Side-chain preferences of a nanobody modelled against a polymerase beta nucleotidyltransferase domain-containing protein

The starting design was a nanobody (VHH) that lay across strands, loops and helices of its target, a polymerase beta nucleotidyltransferase domain-containing protein. All structures and effects on binding described here were computed, and should be read as plausible estimates rather than measurements.

Target sequence: MELNPKLSKIIETIKSHPKVIAIYLFGSHAKGNATPLSDIDIAVIMENPTPESEADIGSLSSPEIDVVLFHRLPLHIKHEVFKYGRELFVRDEEKLAEIKFRVMREYLDTSRMYKRISSEVLG

Starting design: QLQLVESGGGLVQAGGSMRLSCAASGTIPIDRWGWHRQAPGKQRELVAKISNGWPFYDDSVKGRFTISRDNTKNTVYLQMNSLKVEDTAVYYCAALSYYYGMRDYWGQGTQVTVSS

Residues are numbered sequentially along each chain, not by an antibody scheme. In the binder's CDR1, Arg32 formed salt bridges with an acidic cluster on the target, made up of Asp39, Asp41 and Asp66. In CDR2, Lys49 and Ser51 engaged the same cluster, Trp54 rested on a target helix at Ala55, Gly58 and Ser59, and Phe56 joined the framework residue Leu46 against the target loop from Ser61 to Pro63. In CDR3, Tyr98 and Tyr99 covered target Leu73, Pro74 and His76, while Met102 met target Phe26 and Ile77. Each design was made from, and compared with, the best one so far, termed the reference.

(1) Grafting R32K onto the starting design was predicted to loosen its grip on the target. Arg32 in CDR1 had paired with target Asp39, Asp41 and Asp66, whereas the lysine variant could not be placed reliably. Since the charge was conserved, the broad guanidinium group of arginine may span neighbouring carboxylates better than a single amine can.

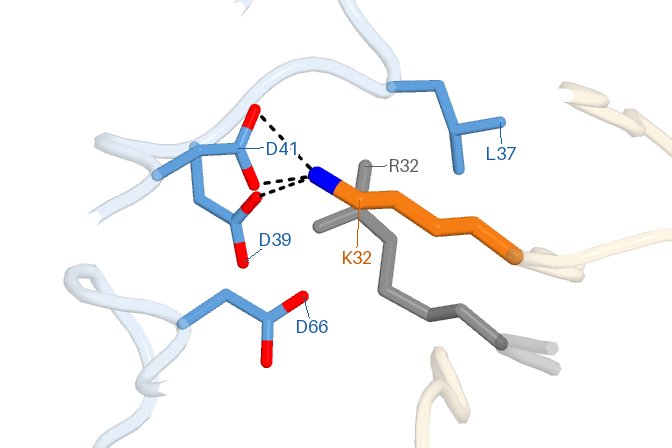
The R32K site, with the old side chain in gray, the new one in orange and target Leu37, Asp39, Asp41 and Asp66 in blue. The close-ups each come from a single predicted structure, whose polar contacts are dashed; the text goes by what most predictions agree on, which may be fewer bonds.

(2) Following Y98N, the binder was expected to bind much more weakly. Tyr98 in CDR3 had lain against target Leu73 and Pro74, with its backbone hydrogen-bonded to His76. No dependable pose emerged for the variant, but a short, polar asparagine would probably cover this nonpolar patch poorly.

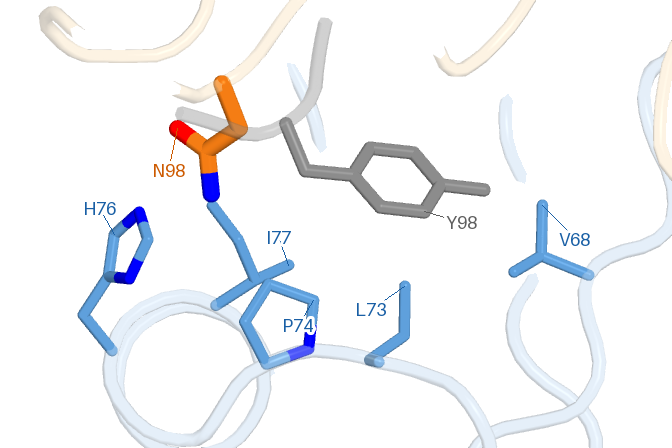
Y98N laid onto the earlier design's pose, beside target Leu73, Pro74, His76 and Ile77.

(3) Given Y98F, the design was expected to fall short of the reference in binding the target. The edit kept the ring that had met target Leu73 and Pro74 and removed only the hydroxyl, yet the binder's placement became uncertain. The contacts did not explain this, since the hydrogen bond to target His76 had come from the binder's backbone.

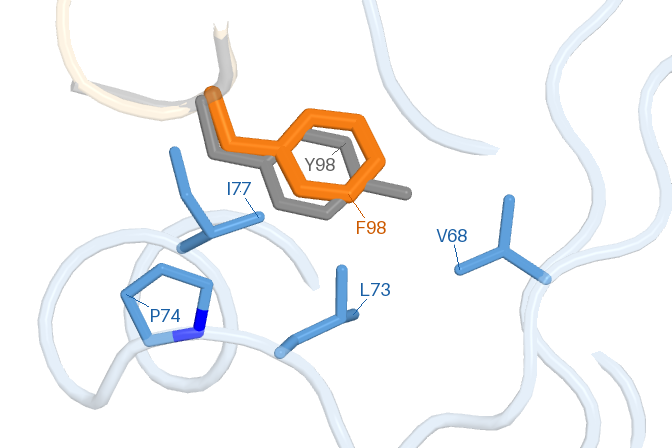
Y98F shown with target Val68, Leu73, Pro74 and Ile77.

(4) Introducing R32Y greatly weakened the predicted hold on the target. A neutral aromatic ring replaced the CDR1 arginine that had bridged the target's acidic cluster, and the resulting geometry was unresolved. Lost charge and added rigid bulk could both have contributed.

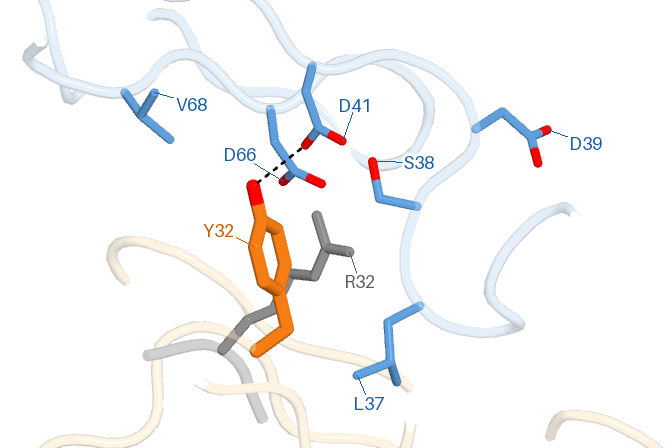
R32Y among target residues including Asp39, Asp41, Asp66 and Val68.

(5) After W54H, the modelled binding was weaker. Trp54 in CDR2 had covered target Ala55, Gly58 and Ser59, small residues that leave a helix face open to a broad ring. The histidine variant had no trustworthy pose, although its smaller, more polar ring plausibly offered less packing surface.

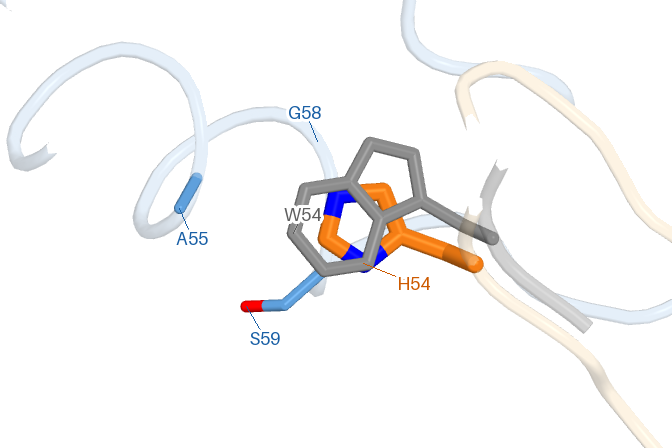
W54H beside target Ala55, Gly58 and Ser59.

(6) With R32N, the design was expected to bind far less well than the reference. The salt bridges from Arg32 to target Asp39, Asp41 and Asp66 gave way to an arrangement too uncertain to interpret. Asparagine was presumably too short for this site and lacked the complementary charge. The starting design remained the reference.

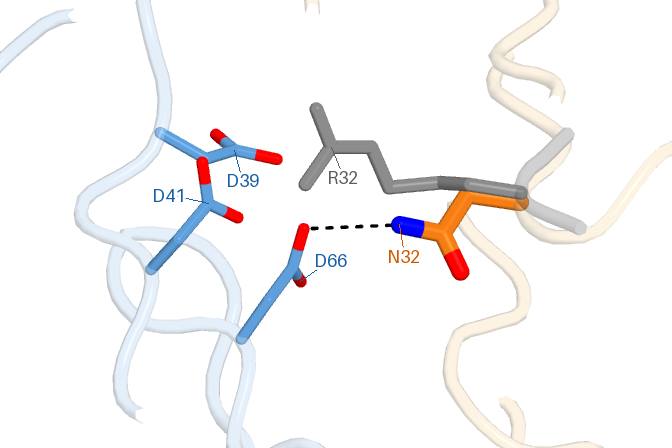
R32N with target Asp39, Asp41 and Asp66.

(7) Grafting D104K onto the reference improved its predicted grip. Asp104 in CDR3 had made no lasting contact, whereas Lys104 formed a salt bridge with target Asp39 and a hydrogen bond to the backbone of target Leu37. Reversing the charge probably suited the acidic surface nearby. Elsewhere, binder Asn52 gained a hydrogen bond to the backbone of target Val67, while binder Arg32 and Tyr99 lost their packing against target Asp39 and Pro74, respectively. The edit was carried forward.

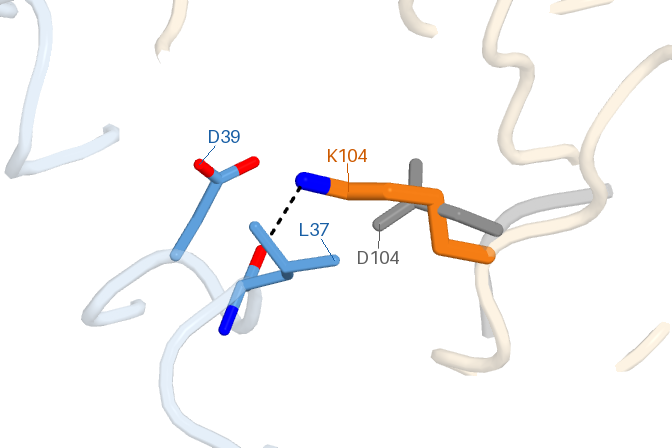
D104K next to target Leu37 and Asp39.

(8) Following G101P, the binder was predicted to bind more weakly than the new reference. Gly101 in CDR3 had only grazed target Ile77, and proline found no stable partner. Binder Tyr98 gained contact with Ile77, but binder Arg32 lost its salt bridge to target Asp39. Proline restricts the backbone, so the cost may have arisen indirectly through the shape of the loop.

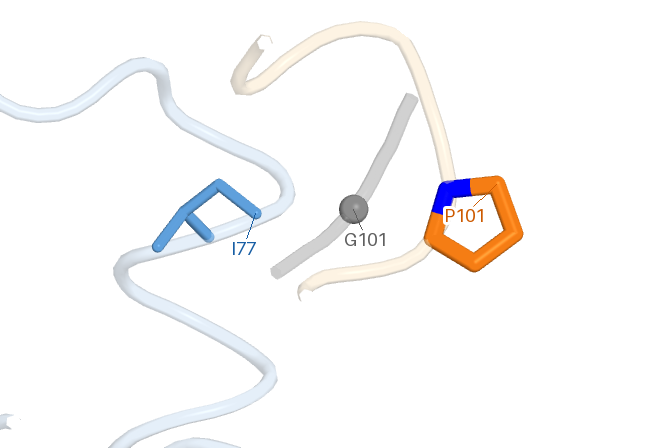
G101P shown with target Ile77.

(9) Given R32Y, now alongside Lys104, the design was expected to fall far below the reference in binding. Arg32 had still paired with target Asp39, Asp41 and Asp66, and the tyrosine variant again could not be positioned with confidence. The added lysine in CDR3 apparently could not stand in for the arginine.

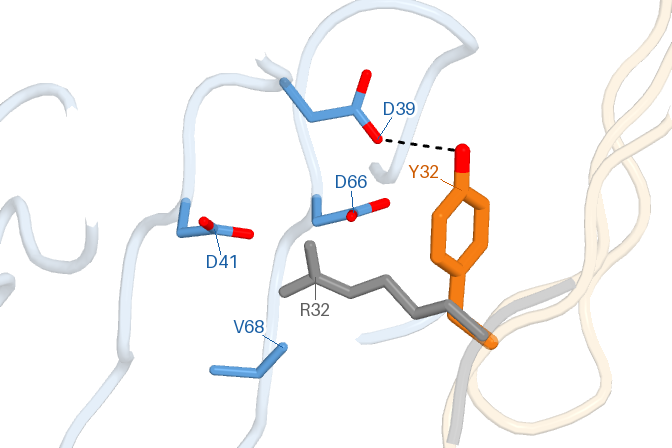
R32Y viewed with target Asp39, Asp41, Asp66 and Val68.

(10) Adding N52Q to the reference tightened its computed hold on the target. Asn52 in CDR2 had hydrogen-bonded to the backbone of target Val67. Gln52 instead lay against target Val68, Leu69 and Arg72, bonded to the backbone of Leu69 and used its own backbone to bond with Arg72. Binder Trp54 also gained contact with target Glu54, Leu69 and Arg72. The extra methylene seemed to improve the fit along the strand enough to outweigh the contacts lost, those of binder Arg32, Arg44 and Ser51 with target Asp39, Leu37 and Asp66, respectively. N52Q+D104K became the reference.

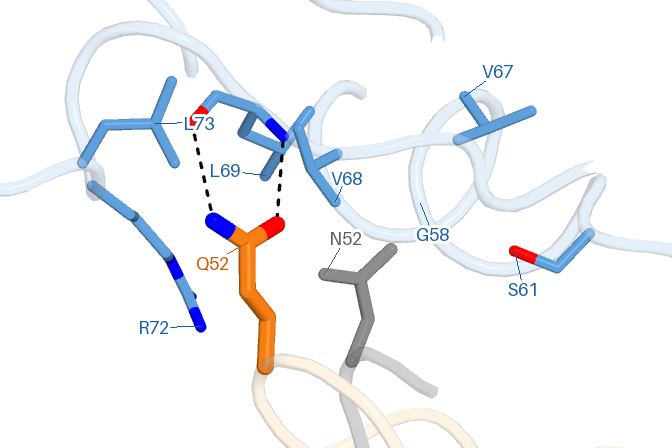
N52Q among target residues including Val67, Val68, Leu69 and Arg72.

(11) After Y98S, predicted binding was much weaker. Tyr98 had covered target Leu73, Pro74 and Ile77 and made a backbone hydrogen bond to His76, but serine retained only the contact with Ile77. Binder Tyr99 also left target His76, and binder Met102 left target Gly27, suggesting that the large ring helped to seat the surrounding part of CDR3.

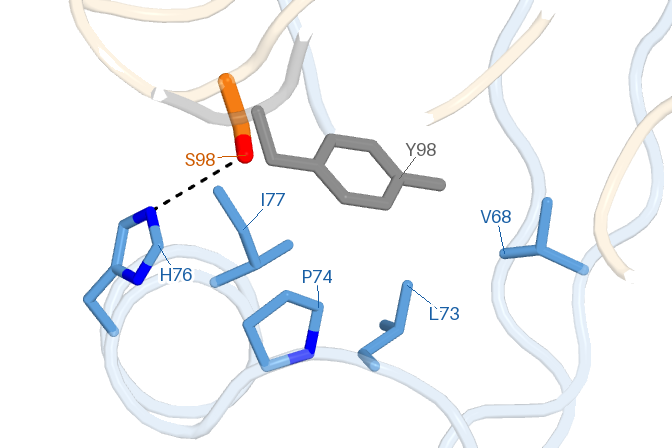
Y98S beside target Leu73, Pro74, His76 and Ile77.

(12) With K49I, the design was expected to trail the reference in binding by a wide margin. Lys49 in CDR2 had formed salt bridges with target Asp39 and Asp66 and hydrogen bonds to the backbone of target Ser62 and Pro63. The variant's placement was unreliable, probably because the hydrocarbon side chain of isoleucine can supply neither interaction.

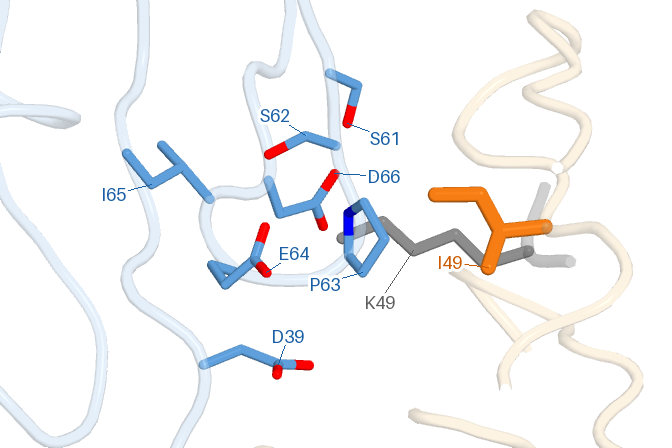
K49I with target Asp39 and the stretch from Ser61 to Asp66.

(13) Grafting Q52V onto the reference was predicted to loosen its grip greatly. Valine still touched target Arg72, but gave up the hydrogen bonds of Gln52 and its packing against target Val68 and Leu69. Binder Trp54 also lost contact with Arg72. A short, branched side chain appeared to lack both the reach and the polar tip that suited this strand.

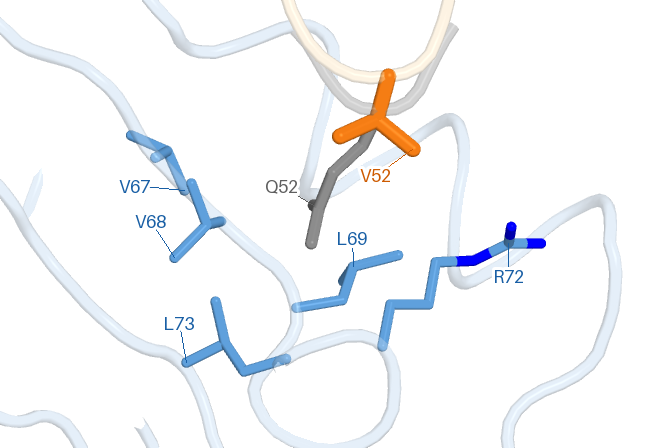
Q52V near target Val67, Val68, Leu69, Arg72 and Leu73.

(14) Following W54Y, the binder was predicted to bind more strongly. Tyr54 kept the tryptophan's packing against target Ala55, Gly58, Leu69 and Arg72, and added a hydrogen bond to Arg72. Its contacts with target Glu54 and Ser59 lapsed, as did that of binder Met102 with target Gly27. A sizeable ring with a well-placed hydroxyl may have been worth more here than surface area alone. N52Q+W54Y+D104K became the reference.

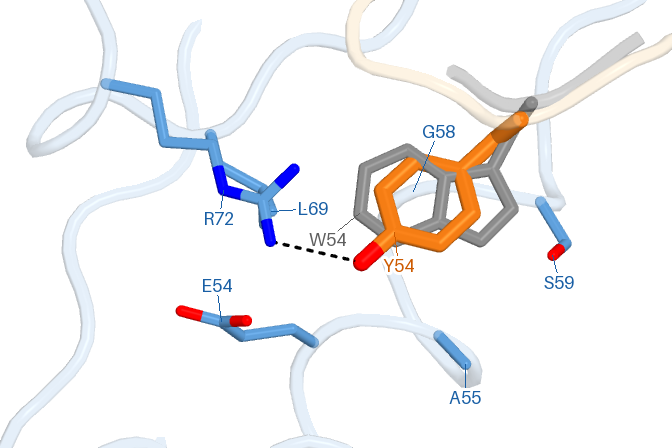
W54Y with target Glu54, Ala55, Gly58, Ser59, Leu69 and Arg72.

(15) Given R32H, the design was expected to fall short of the reference in binding. His32 stayed against target Asp66 but did not reproduce the arginine's salt bridges to Asp41 and Asp66. Binder Met102 regained target Gly27, while binder Tyr99 lost target Pro74. Histidine is shorter and mostly neutral, so the result agreed with a preference for both reach and positive charge.

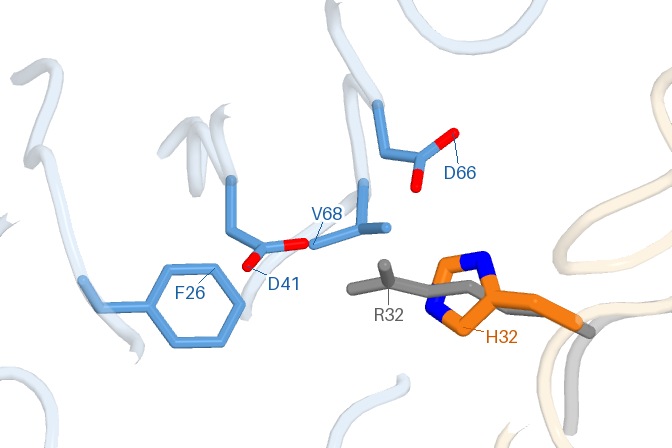
R32H beside target Phe26, Asp41, Asp66 and Val68.

(16) Introducing K49N sharply weakened the modelled hold on the target. Lys49 had linked target Asp66 with the backbone of Ser62 and Pro63, whereas asparagine made no persistent contact. Binder Tyr54 lost its hydrogen bond to target Arg72, and binder Tyr99 left target Pro74 and His76. New contacts from binder Arg32 and Phe56 to target Asp39 and Ser61, respectively, did not compensate. Polarity alone thus seemed insufficient without the length and charge of lysine.

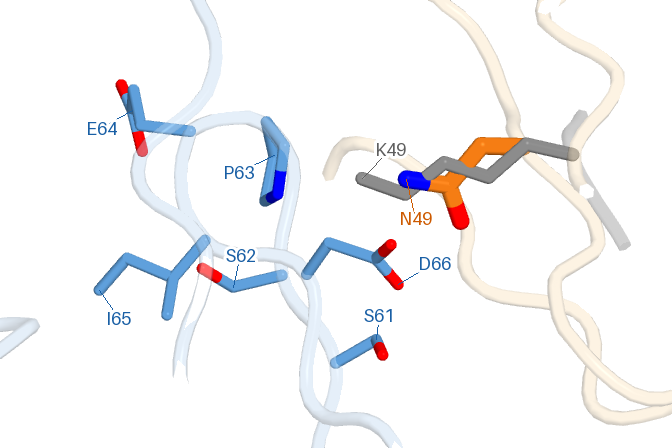
K49N alongside the target segment from Ser61 to Asp66.

(17) After S51Q, the binder was expected to bind more weakly. Ser51 in CDR2 had only brushed target Val68, and glutamine added a hydrogen bond to the backbone of target Val67. The contacts did not account for the decline, although fitting a longer, flexible side chain here may have cost more than the bond returned. The edit was not kept.

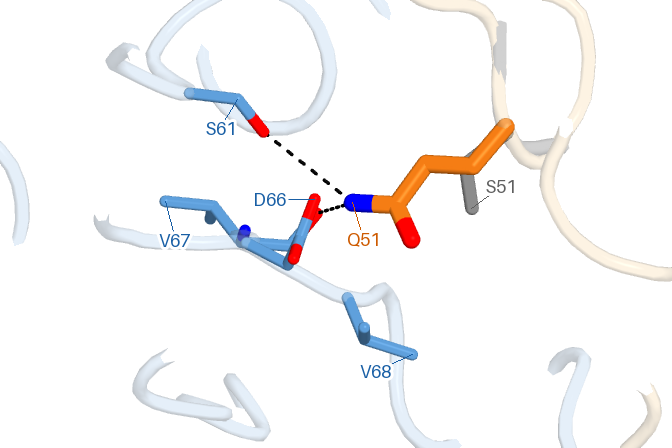
S51Q with target Ser61, Asp66, Val67 and Val68.

The best design of the series was N52Q+W54Y+D104K. It was predicted to bind far better than the starting design, and its interface was modelled with confidence.

Final design: QLQLVESGGGLVQAGGSMRLSCAASGTIPIDRWGWHRQAPGKQRELVAKISQGYPFYDDSVKGRFTISRDNTKNTVYLQMNSLKVEDTAVYYCAALSYYYGMRKYWGQGTQVTVSS

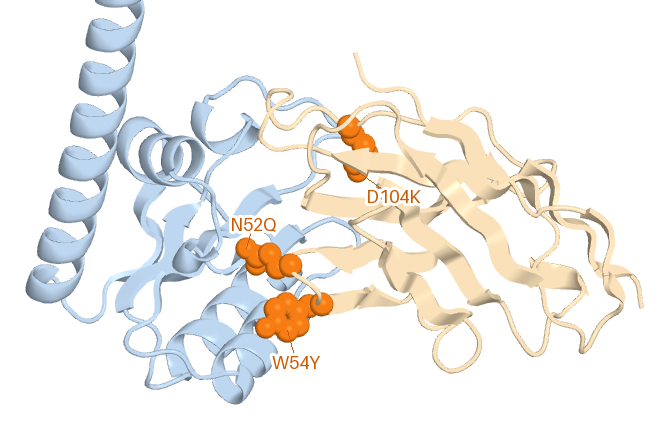
The whole final complex, with the target in pale blue, the binder in pale orange and the side chains changed by N52Q+W54Y+D104K as orange spheres.

Overall, the predictions favored long, positively charged side chains facing the target's acidic cluster: binder Arg32 at Asp41 and Asp66, binder Lys49 at Asp66 and the adjacent loop backbone, and binder Lys104 at Asp39. Around target Leu69 and Arg72, they favored glutamine at binder position 52 and tyrosine at 54, each combining packing with hydrogen bonding. The nonpolar patch of target Leu73, Pro74 and Ile77 was best served by tyrosine at binder position 98. Binder Leu46, Phe56, Tyr99 and Met102 supplied further packing, but were never varied.

In the binder, the predictions weighed most heavily against tyrosine or asparagine at position 32, the neutral replacements at 49, valine at 52 and small polar residues at 98. They also disfavored histidine at 32 or 54, glutamine in place of the small Ser51 and proline in place of the flexible Gly101. Even the conservative R32K and Y98F lowered predicted binding, suggesting that these sites called for a particular side chain and that charge or aromatic character alone was not enough.